The target is an aspartyl protease from a Chloroflexota bacterium.

Target sequence: MGLVRATGQIGKSAAELTEMRFLVDTGTSYSAVPQELREQLDLPSGTPLRIMLADRRVIDSELTTAYLKLNGRESAVPVEIVEVPEPLLGVSALEAFGLKVNPRTRALEEDSPWQRPPTVTRFRPPSRGG

Starting nanobody, numbered sequentially along the chain: EVQLVESGGGLVQPGGSLRLSCAASDYTFIFYNMGWYRQAPGKGREFVAAITLAGSTNYADSVKGRFTISRDNSKNTVYLQMNSLRAEDTAVYYCAARELRNRDKLYWGQGTQVTVSS

Here is the predicted structure of the unmutated complex.
Amino acid sequence: MGLVRATGQIGKSAAELTEMRFLVDTGTSYSAVPQELREQLDLPSGTPLRIMLADRRVIDSELTTAYLKLNGRESAVPVEIVEVPEPLLGVSALEAFGLKVNPRTRALEEDSPWQRPPTVTRFRPPSRGG
Amino acid sequence: EVQLVESGGGLVQPGGSLRLSCAASDYTFIFYNMGWYRQAPGKGREFVAAITLAGSTNYADSVKGRFTISRDNSKNTVYLQMNSLRAEDTAVYYCAARELRNRDKLYWGQGTQVTVSS
Repeated sequence: MGLVRATGQIGKSAAELTEMRFLVDTGTSYSAVPQELREQLDLPSGTPLRIMLADRRVIDSELTTAYLKLNGRESAVPVEIVEVPEPLLGVSALEAFGLKVNPRTRALEEDSPWQRPPTVTRFRPPSRGG
Repeated sequence: EVQLVESGGGLVQPGGSLRLSCAASDYTFIFYNMGWYRQAPGKGREFVAAITLAGSTNYADSVKGRFTISRDNSKNTVYLQMNSLRAEDTAVYYCAARELRNRDKLYWGQGTQVTVSS
């Protein structure tokens, strides 16, 4: 499958967005930016995070928040600070914006995963408030 | 683990309106897409409306133009404005939350009854 990229805006706030081209990576949970870009964008201090790389090494990382503008919508989303050769757009960002990759067009398109309820086969909707 | 508490149900005349609310107790509310489902007696649970973190919305065809879903992330709350109510809208309405990282994980509230009757 060929690589899919999307252009959006990212920054520390809705008022301070910078245009950014992302590699769409459906194999990662969170979007990712390298430390140099995090410093350029002045993203806030985040929470320490341990991640496992594809070669099964475990490295220390940081989970922070960035404002993302994509397809005319904007939202704060979680972002990992991780050394990658280009900014990544991960599954959580696609879900947050209700988007999916169309592999034929190599573009993002609207996704409507909610239209059928889950099958109720185990008979237990949550019965308590928490 | 998110806890969801619905409110705003009740008895209303046909053509009337109700607004449902669902408060989420999780500090990480911004990690969820939210939705509403309903279940009439003797029927399965059906989709009503959903809203993503970024505000993208989806509606069941049976409620389009009558119902509006919205969310206020500062209050950890999702709303369903129901207008032009009909007898067939009578059901228990359930709030649902879906984790952004794991779309197979769906959390449910306990439900609130909506009854549309003369």

All structures and binding outcomes here are computed predictions, with no affinity measurements behind them.

The first candidate makes two substitutions in the binder's CDR3, Arg98 to Ser and Leu106 to Phe. Both original residues rest against the target's Trp114, and Leu106 also meets its Pro118. The variant's predicted affinity increases, making it the running best. Ser98 only grazes Trp114, while Phe106 keeps both of leucine's partners and the binder's Arg45 reaches the target's Phe123. An aromatic ring plausibly suits this ring-rich patch, though either substitution could be responsible.

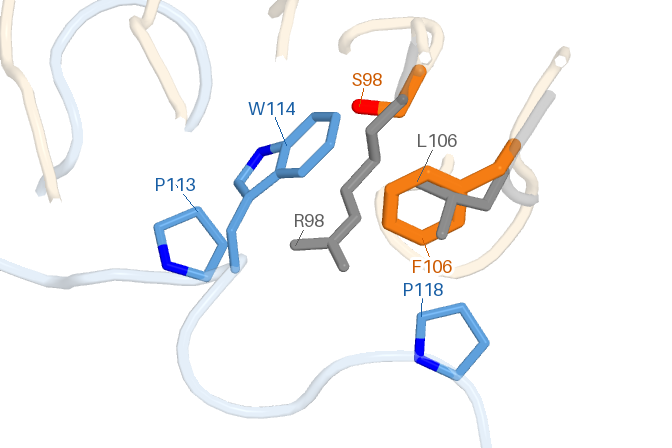
Leu106 to Phe and Arg98 to Ser near the target's Pro113, Trp114 and Pro118, with old side chains gray, new ones orange and target residues blue. In every panel, a dashed line is a polar contact in that particular model; a bond that most other predictions lack is treated as absent in the text.

In CDR2, Ser56 lies against the target's Arg73 and now changes to Val. Here the substitution raises predicted binding and is carried forward. Val56 keeps the same partner, probably covering the hydrocarbon stem of the arginine better than a small polar residue does.

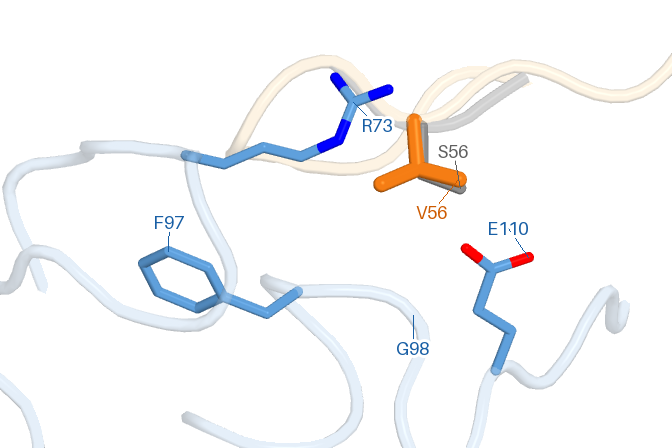
Ser56 to Val beside the target's Arg73, Phe97, Gly98 and Glu110.

The next candidate combines Ser98 to Val with Leu100 to His in CDR3. Ser98 touches the target's Trp114, and Leu100 sits on its helical Ser92, Glu95 and Ala96. Following these substitutions, the binder is predicted to bind far more weakly, and the running best stands. No reliable pose emerges. A polar ring may fit the helix poorly, but valine's share of the loss is unknown.

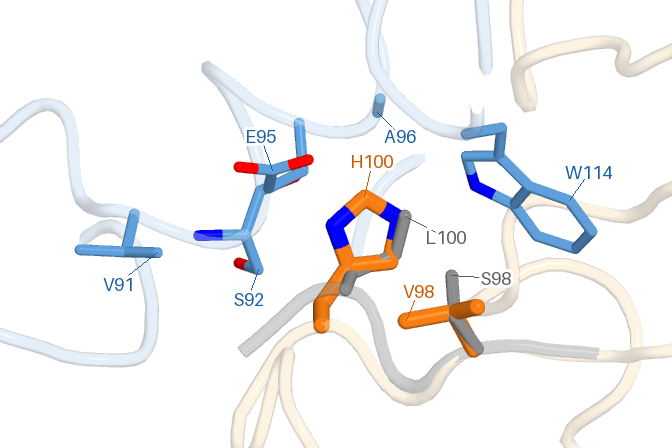
Leu100 to His and Ser98 to Val, laid onto the earlier pose near the target's Ser92, Glu95, Ala96 and Trp114.

Leu53 to Trp in CDR2 is paired with Phe106 to Met. Leu53 contacts the target's Val77 and Ala96, and Phe106 its Trp114 and Pro118. This variant's computed affinity decreases sharply, so it is dropped. Trp53 spreads onto Pro78, Ser92 and Ala93, but the pose shifts, Met106 loses Pro118, and the binder's Asn33 loses its hydrogen bond to the target's Glu95 backbone. A larger side chain may gain local contact while displacing the rest of the interface.

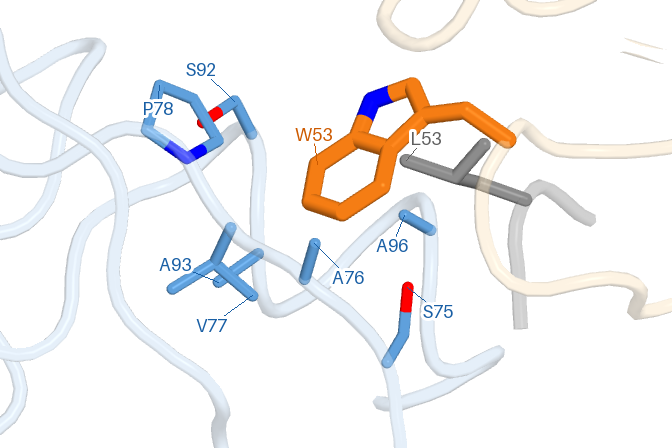
Leu53 to Trp among the target's Val77, Pro78, Ser92, Ala93 and Ala96.

In CDR1, Phe31 to Ile comes with Asn33 to Tyr. Phe31 leans on the target's Tyr30, Leu63 and Pro78, while Asn33 makes that bond to Glu95. Here the pair greatly lowers predicted binding and is set aside. The complex cannot be placed with confidence. Tyrosine may be too long to replace asparagine's hydrogen bond, although the two effects cannot be separated.

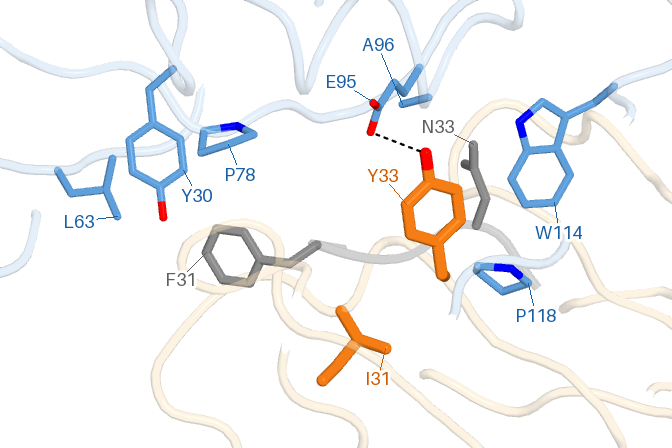
Asn33 to Tyr and Phe31 to Ile near the target's Tyr30, Leu63, Pro78 and Glu95.

Back in CDR3, a candidate makes Arg101 to Pro and Phe106 to Tyr. Arg101 touches the target's Ser29 and Tyr30, and Phe106 covers its Trp114 and Pro118. Following this change, the binder is expected to bind more strongly and becomes the running best. Pro101 adds contact with Ser92. Tyr106 leaves Trp114 for Arg122 and Phe123, keeps Pro118, and bonds backbone to backbone with Arg124. The binder's Asp104 also forms a salt bridge with the target's Arg122. Proline may steady the loop, but neither substitution is tested alone.

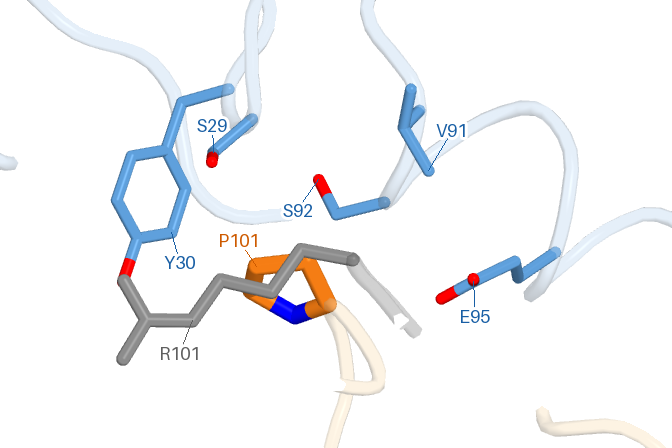
Arg101 to Pro near the target's Ser29, Tyr30, Val91 and Ser92.

Val56 to Phe and Asp104 to Gly alter the binder's contact with Arg73 and its salt bridge partner for Arg122, respectively. The variant's modelled affinity decreases steeply, and neither is kept. Phe56 reaches the target's Glu110 as well as Arg73, but Gly104 makes no lasting contact, and CDR2 loses contacts with the target's Ser112 and Pro113. Crowding by the ring or a floppier CDR3 could be the cause.

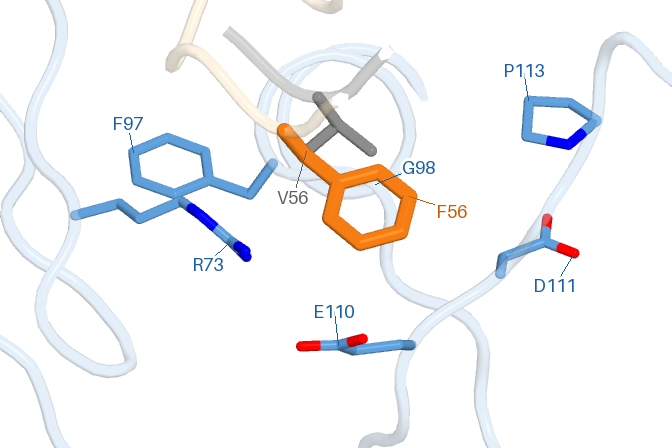
Val56 to Phe near the target's Arg73, Phe97, Glu110 and Pro113.

Phe31 to Ile is next combined with Asn102 to Asp. In the running best, Phe31 lies along the target's strand at Ala76, Val77 and Pro78, and the backbone of Asn102 bonds to the target's Glu95. Here the pair lowers expected binding by a wide margin and is discarded. Neither new residue holds a stable contact, and the binder's Asn33 and Leu100 both lose Glu95, suggesting a loosened grip on the helix.

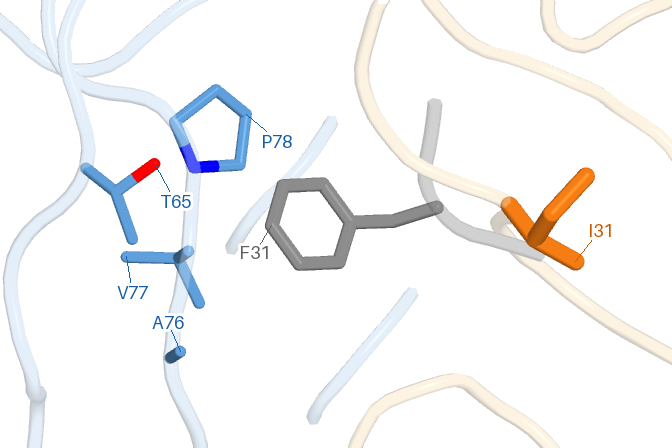
Phe31 to Ile beside the target's Ala76, Val77 and Pro78.

Another candidate makes Lys105 to Gly and Tyr106 to Phe in CDR3. Lys105 only brushes the target's Arg124, while Tyr106 engages its Pro118 and Arg122 through Arg124. Following these substitutions, the binder is predicted to bind about as strongly as before, so the running best is unchanged. Gly105 has no steady partner, Phe106 settles on Trp114 and Pro118, and the Asp104 salt bridge disappears. Regaining Trp114 may offset the losses.

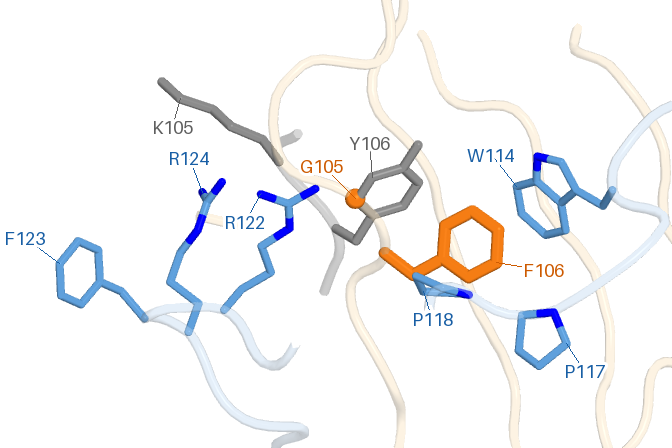
Tyr106 to Phe and Lys105 to Gly near the target's Trp114, Pro118, Arg122 and Arg124.

Tyr106 to Phe is then paired with Asn102 to Asp, changing the binder residues that meet the target's Pro118 region and Glu95. This variant's predicted affinity is roughly maintained, and it is not adopted. Asp102 keeps the backbone bond and adds a salt bridge to Arg122, while Phe106 touches Trp114, Pro118 and Arg122. The new charge pair brings no evident net gain, perhaps because water competes for it.

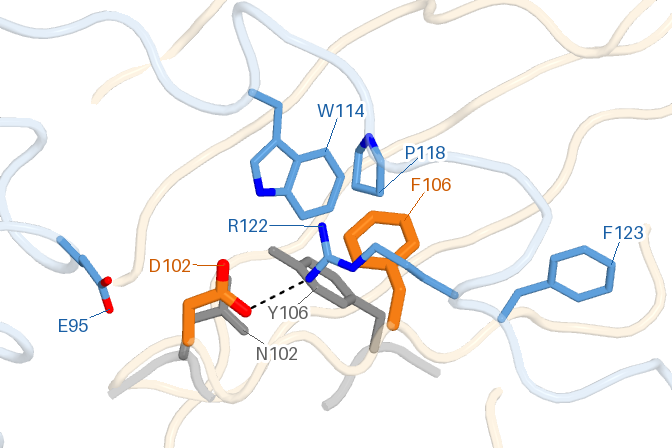
Tyr106 to Phe and Asn102 to Asp near the target's Glu95, Trp114, Pro118 and Arg122.

Now Phe31 to Ile is made alone, replacing the ring that rests on the target's Ala76 to Pro78. Here the substitution sharply lowers computed binding and is not kept. Ile31 finds no steady partner, the binder's Asn33 loses its Glu95 bond, and framework Tyr37 leaves the target's Trp114. In this background, the ring appears to help seat the whole binder.

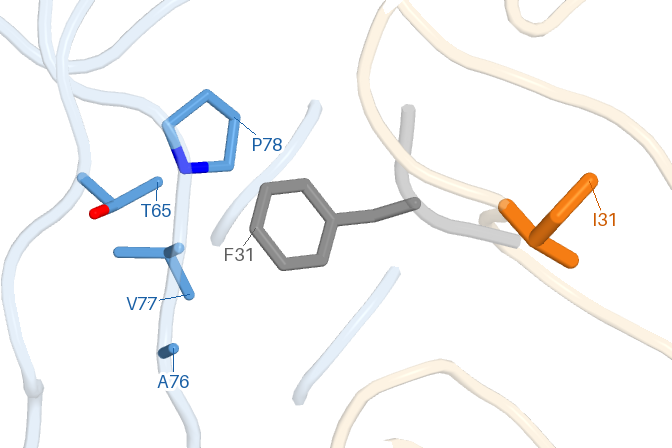
Phe31 to Ile near the target's Thr65, Ala76, Val77 and Pro78.

Thr52 to Asp changes a CDR2 residue that hydrogen bonds to the backbone of the target's Ala96 and nestles against Ala96 and Pro113. Following this substitution, the binder is expected to bind far more weakly, and the running best stays. No trustworthy pose is found. Aspartate would likely bury a charge beside a backbone carbonyl, to which it cannot donate a hydrogen bond as threonine can.

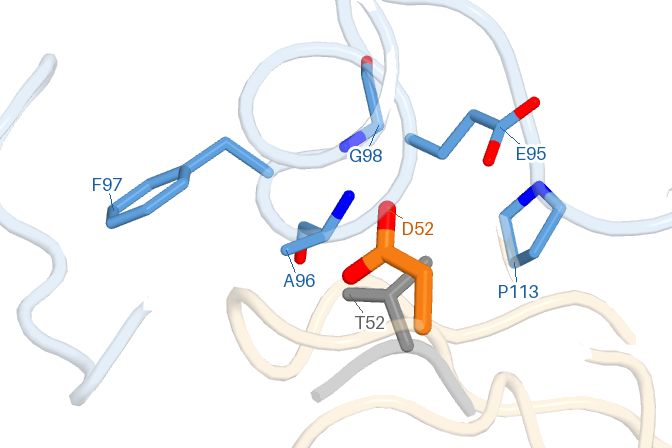
Thr52 to Asp, laid onto the earlier pose near the target's Glu95, Ala96 and Pro113.

Asn58 to Met in CDR2 accompanies Ser98 to Leu. Asn58 touches the target's Ser112 and Pro113 and bonds to the backbone of Pro113 and Trp114, while Ser98 contacts Trp114. The variant's predicted affinity decreases, and it is dropped. Both new side chains touch Trp114, but the pose moves and the binder's Tyr37 and Ala96 lose that ring. Methionine cannot replace the amide's hydrogen bonds, and leucine may crowd the tryptophan.

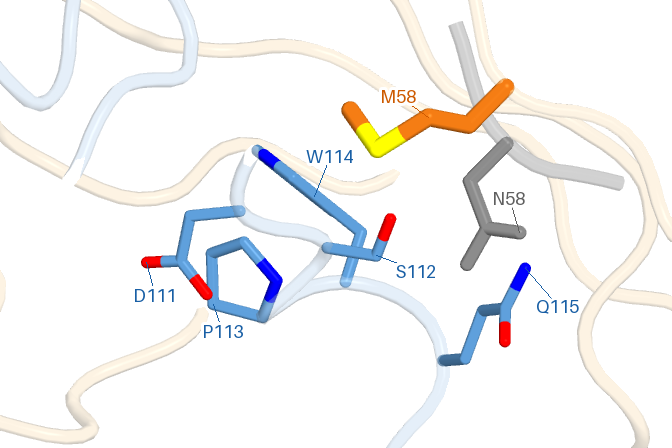
Asn58 to Met near the target's Ser112, Pro113 and Trp114.

Thr52 to Arg and Asn58 to Trp together replace the binder's links to the target's Ala96 backbone and its Ser112 to Trp114 loop. Here the pair greatly lowers modelled binding and is set aside. Arg52 bonds to the backbone of Glu95 and Ser112, while Trp58 touches the loop without bonding to it. The pose shifts, and the binder's Gly55 loses its bond to the target's Arg73. These side chains are probably too large for this snug region.

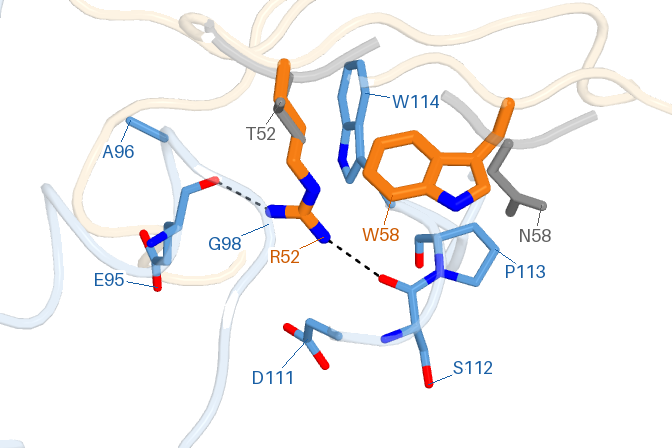
Thr52 to Arg and Asn58 to Trp near the target's Glu95, Ala96, Ser112 and Pro113.

Also in CDR2, Gly55 to Glu joins Thr57 to Arg. Gly55 bonds to the target's Arg73 through its backbone, and Thr57 barely reaches its Pro113. Following this change, the binder is predicted to bind about as strongly as before, leaving the running best in place. The pose shifts, but Glu55 keeps the backbone bond, which needs no particular side chain. Arg57 brings a like charge near Arg73, a cost that glutamate may offset.

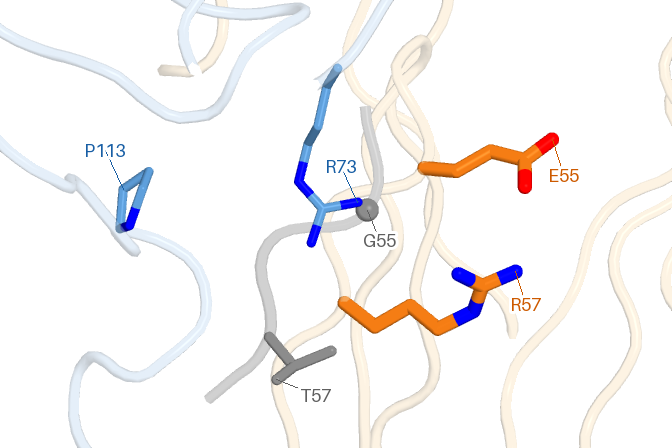
Gly55 to Glu and Thr57 to Arg near the target's Arg73 and Pro113.

The next candidate combines Phe31 to Ile with Tyr106 to Phe. Phe31 rests on the target's Ala76 to Pro78, and Tyr106 on its Pro118, Arg122 and Phe123. This variant's predicted affinity increases, and it becomes the running best. Ile31 touches Pro78, Phe106 returns to Trp114 and Pro118, and the binder's Phe29 gains the target's Leu63 and Thr64. Ile31 alone is strongly unfavorable, and Phe106 with other partners is neutral, so the gain seems to depend on the combination. The contacts do not fully explain why.

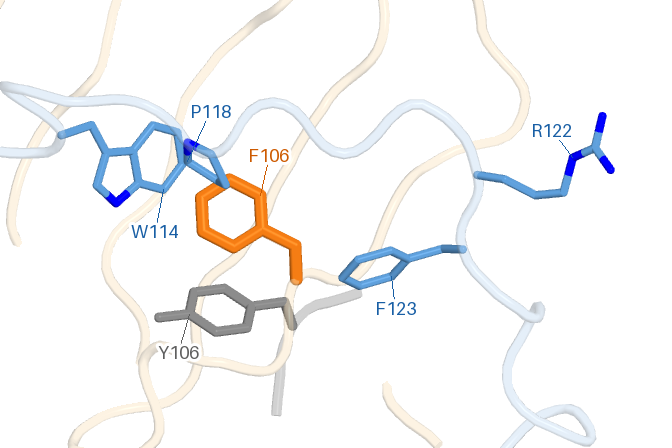
Tyr106 to Phe near the target's Trp114, Pro118, Arg122 and Phe123.

Thr57 to Leu is tried with the binder's Ala96 to Trp in CDR3. Thr57 skims the target's Pro113, and the alanine sits against its Trp114. Here the pair lowers predicted binding steeply and is not kept. Leu57 has no steady partner. Trp96 still touches Trp114, but the pose shifts, the binder's Tyr37 loses that ring, and its Ala50 and Thr52 leave Pro113. The added bulk probably overfills the space around the target's tryptophan.

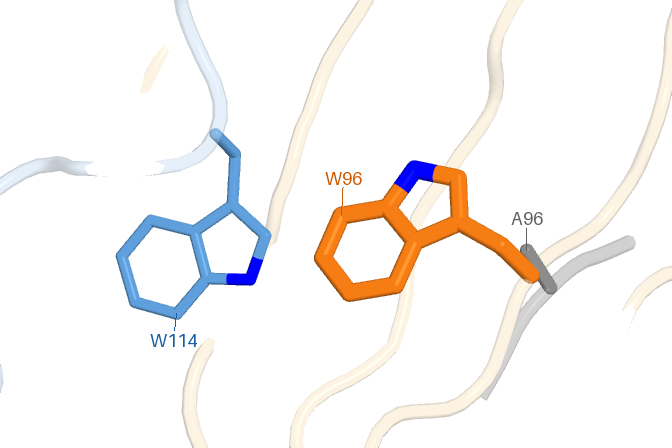
The binder's Ala96 to Trp beside the target's Trp114.

The best design overall carries Phe31 to Ile, Ser56 to Val, Arg98 to Ser, Arg101 to Pro and Leu106 to Phe. It is predicted to bind far better than the starting nanobody, with a confidently modelled interface.

Final sequence: EVQLVESGGGLVQPGGSLRLSCAASDYTFIIYNMGWYRQAPGKGREFVAAITLAGVTNYADSVKGRFTISRDNSKNTVYLQMNSLRAEDTAVYYCAASELPNRDKFYWGQGTQVTVSS

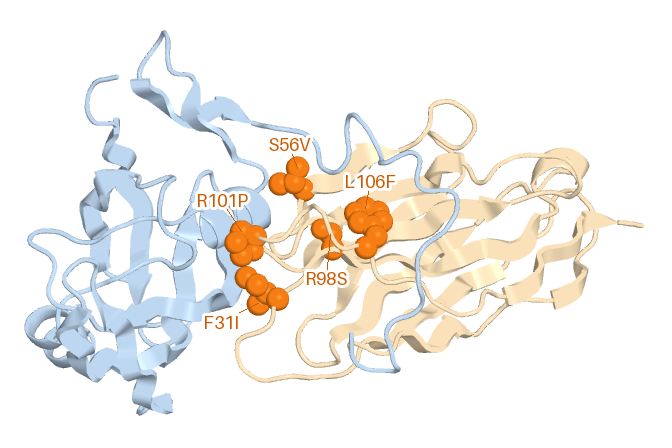
The final complex, with the target pale blue, the binder pale orange and the side chains that differ from the start as orange spheres.

The predictions favor a binder that cradles the target's Trp114 with aromatic residues at 37, 47 and 106 and small ones at 50, 96 and 98. Along the target's helix, they favor Leu53, Leu100 and Pro101 for packing, with Asn33 and Thr52 bonding to the backbone of the target's Glu95 and Ala96. Asn58 supplies a compact polar link to the target's Pro113, and a modest hydrophobic residue such as Val56 suits its Arg73. Position 31 calls for a hydrophobic side chain against the target's Pro78, with isoleucine favored only alongside Phe106.

The predictions argue against charge at binder position 52 and, less certainly because these substitutions come in pairs, against large rings at 33, 52, 53, 56, 58 and 96. An added salt bridge to the target's Arg122 shows no clear benefit of its own. Above all, they favor preserving the backbone hydrogen bonds and the fit around Trp114 over new contacts that push the binder out of position.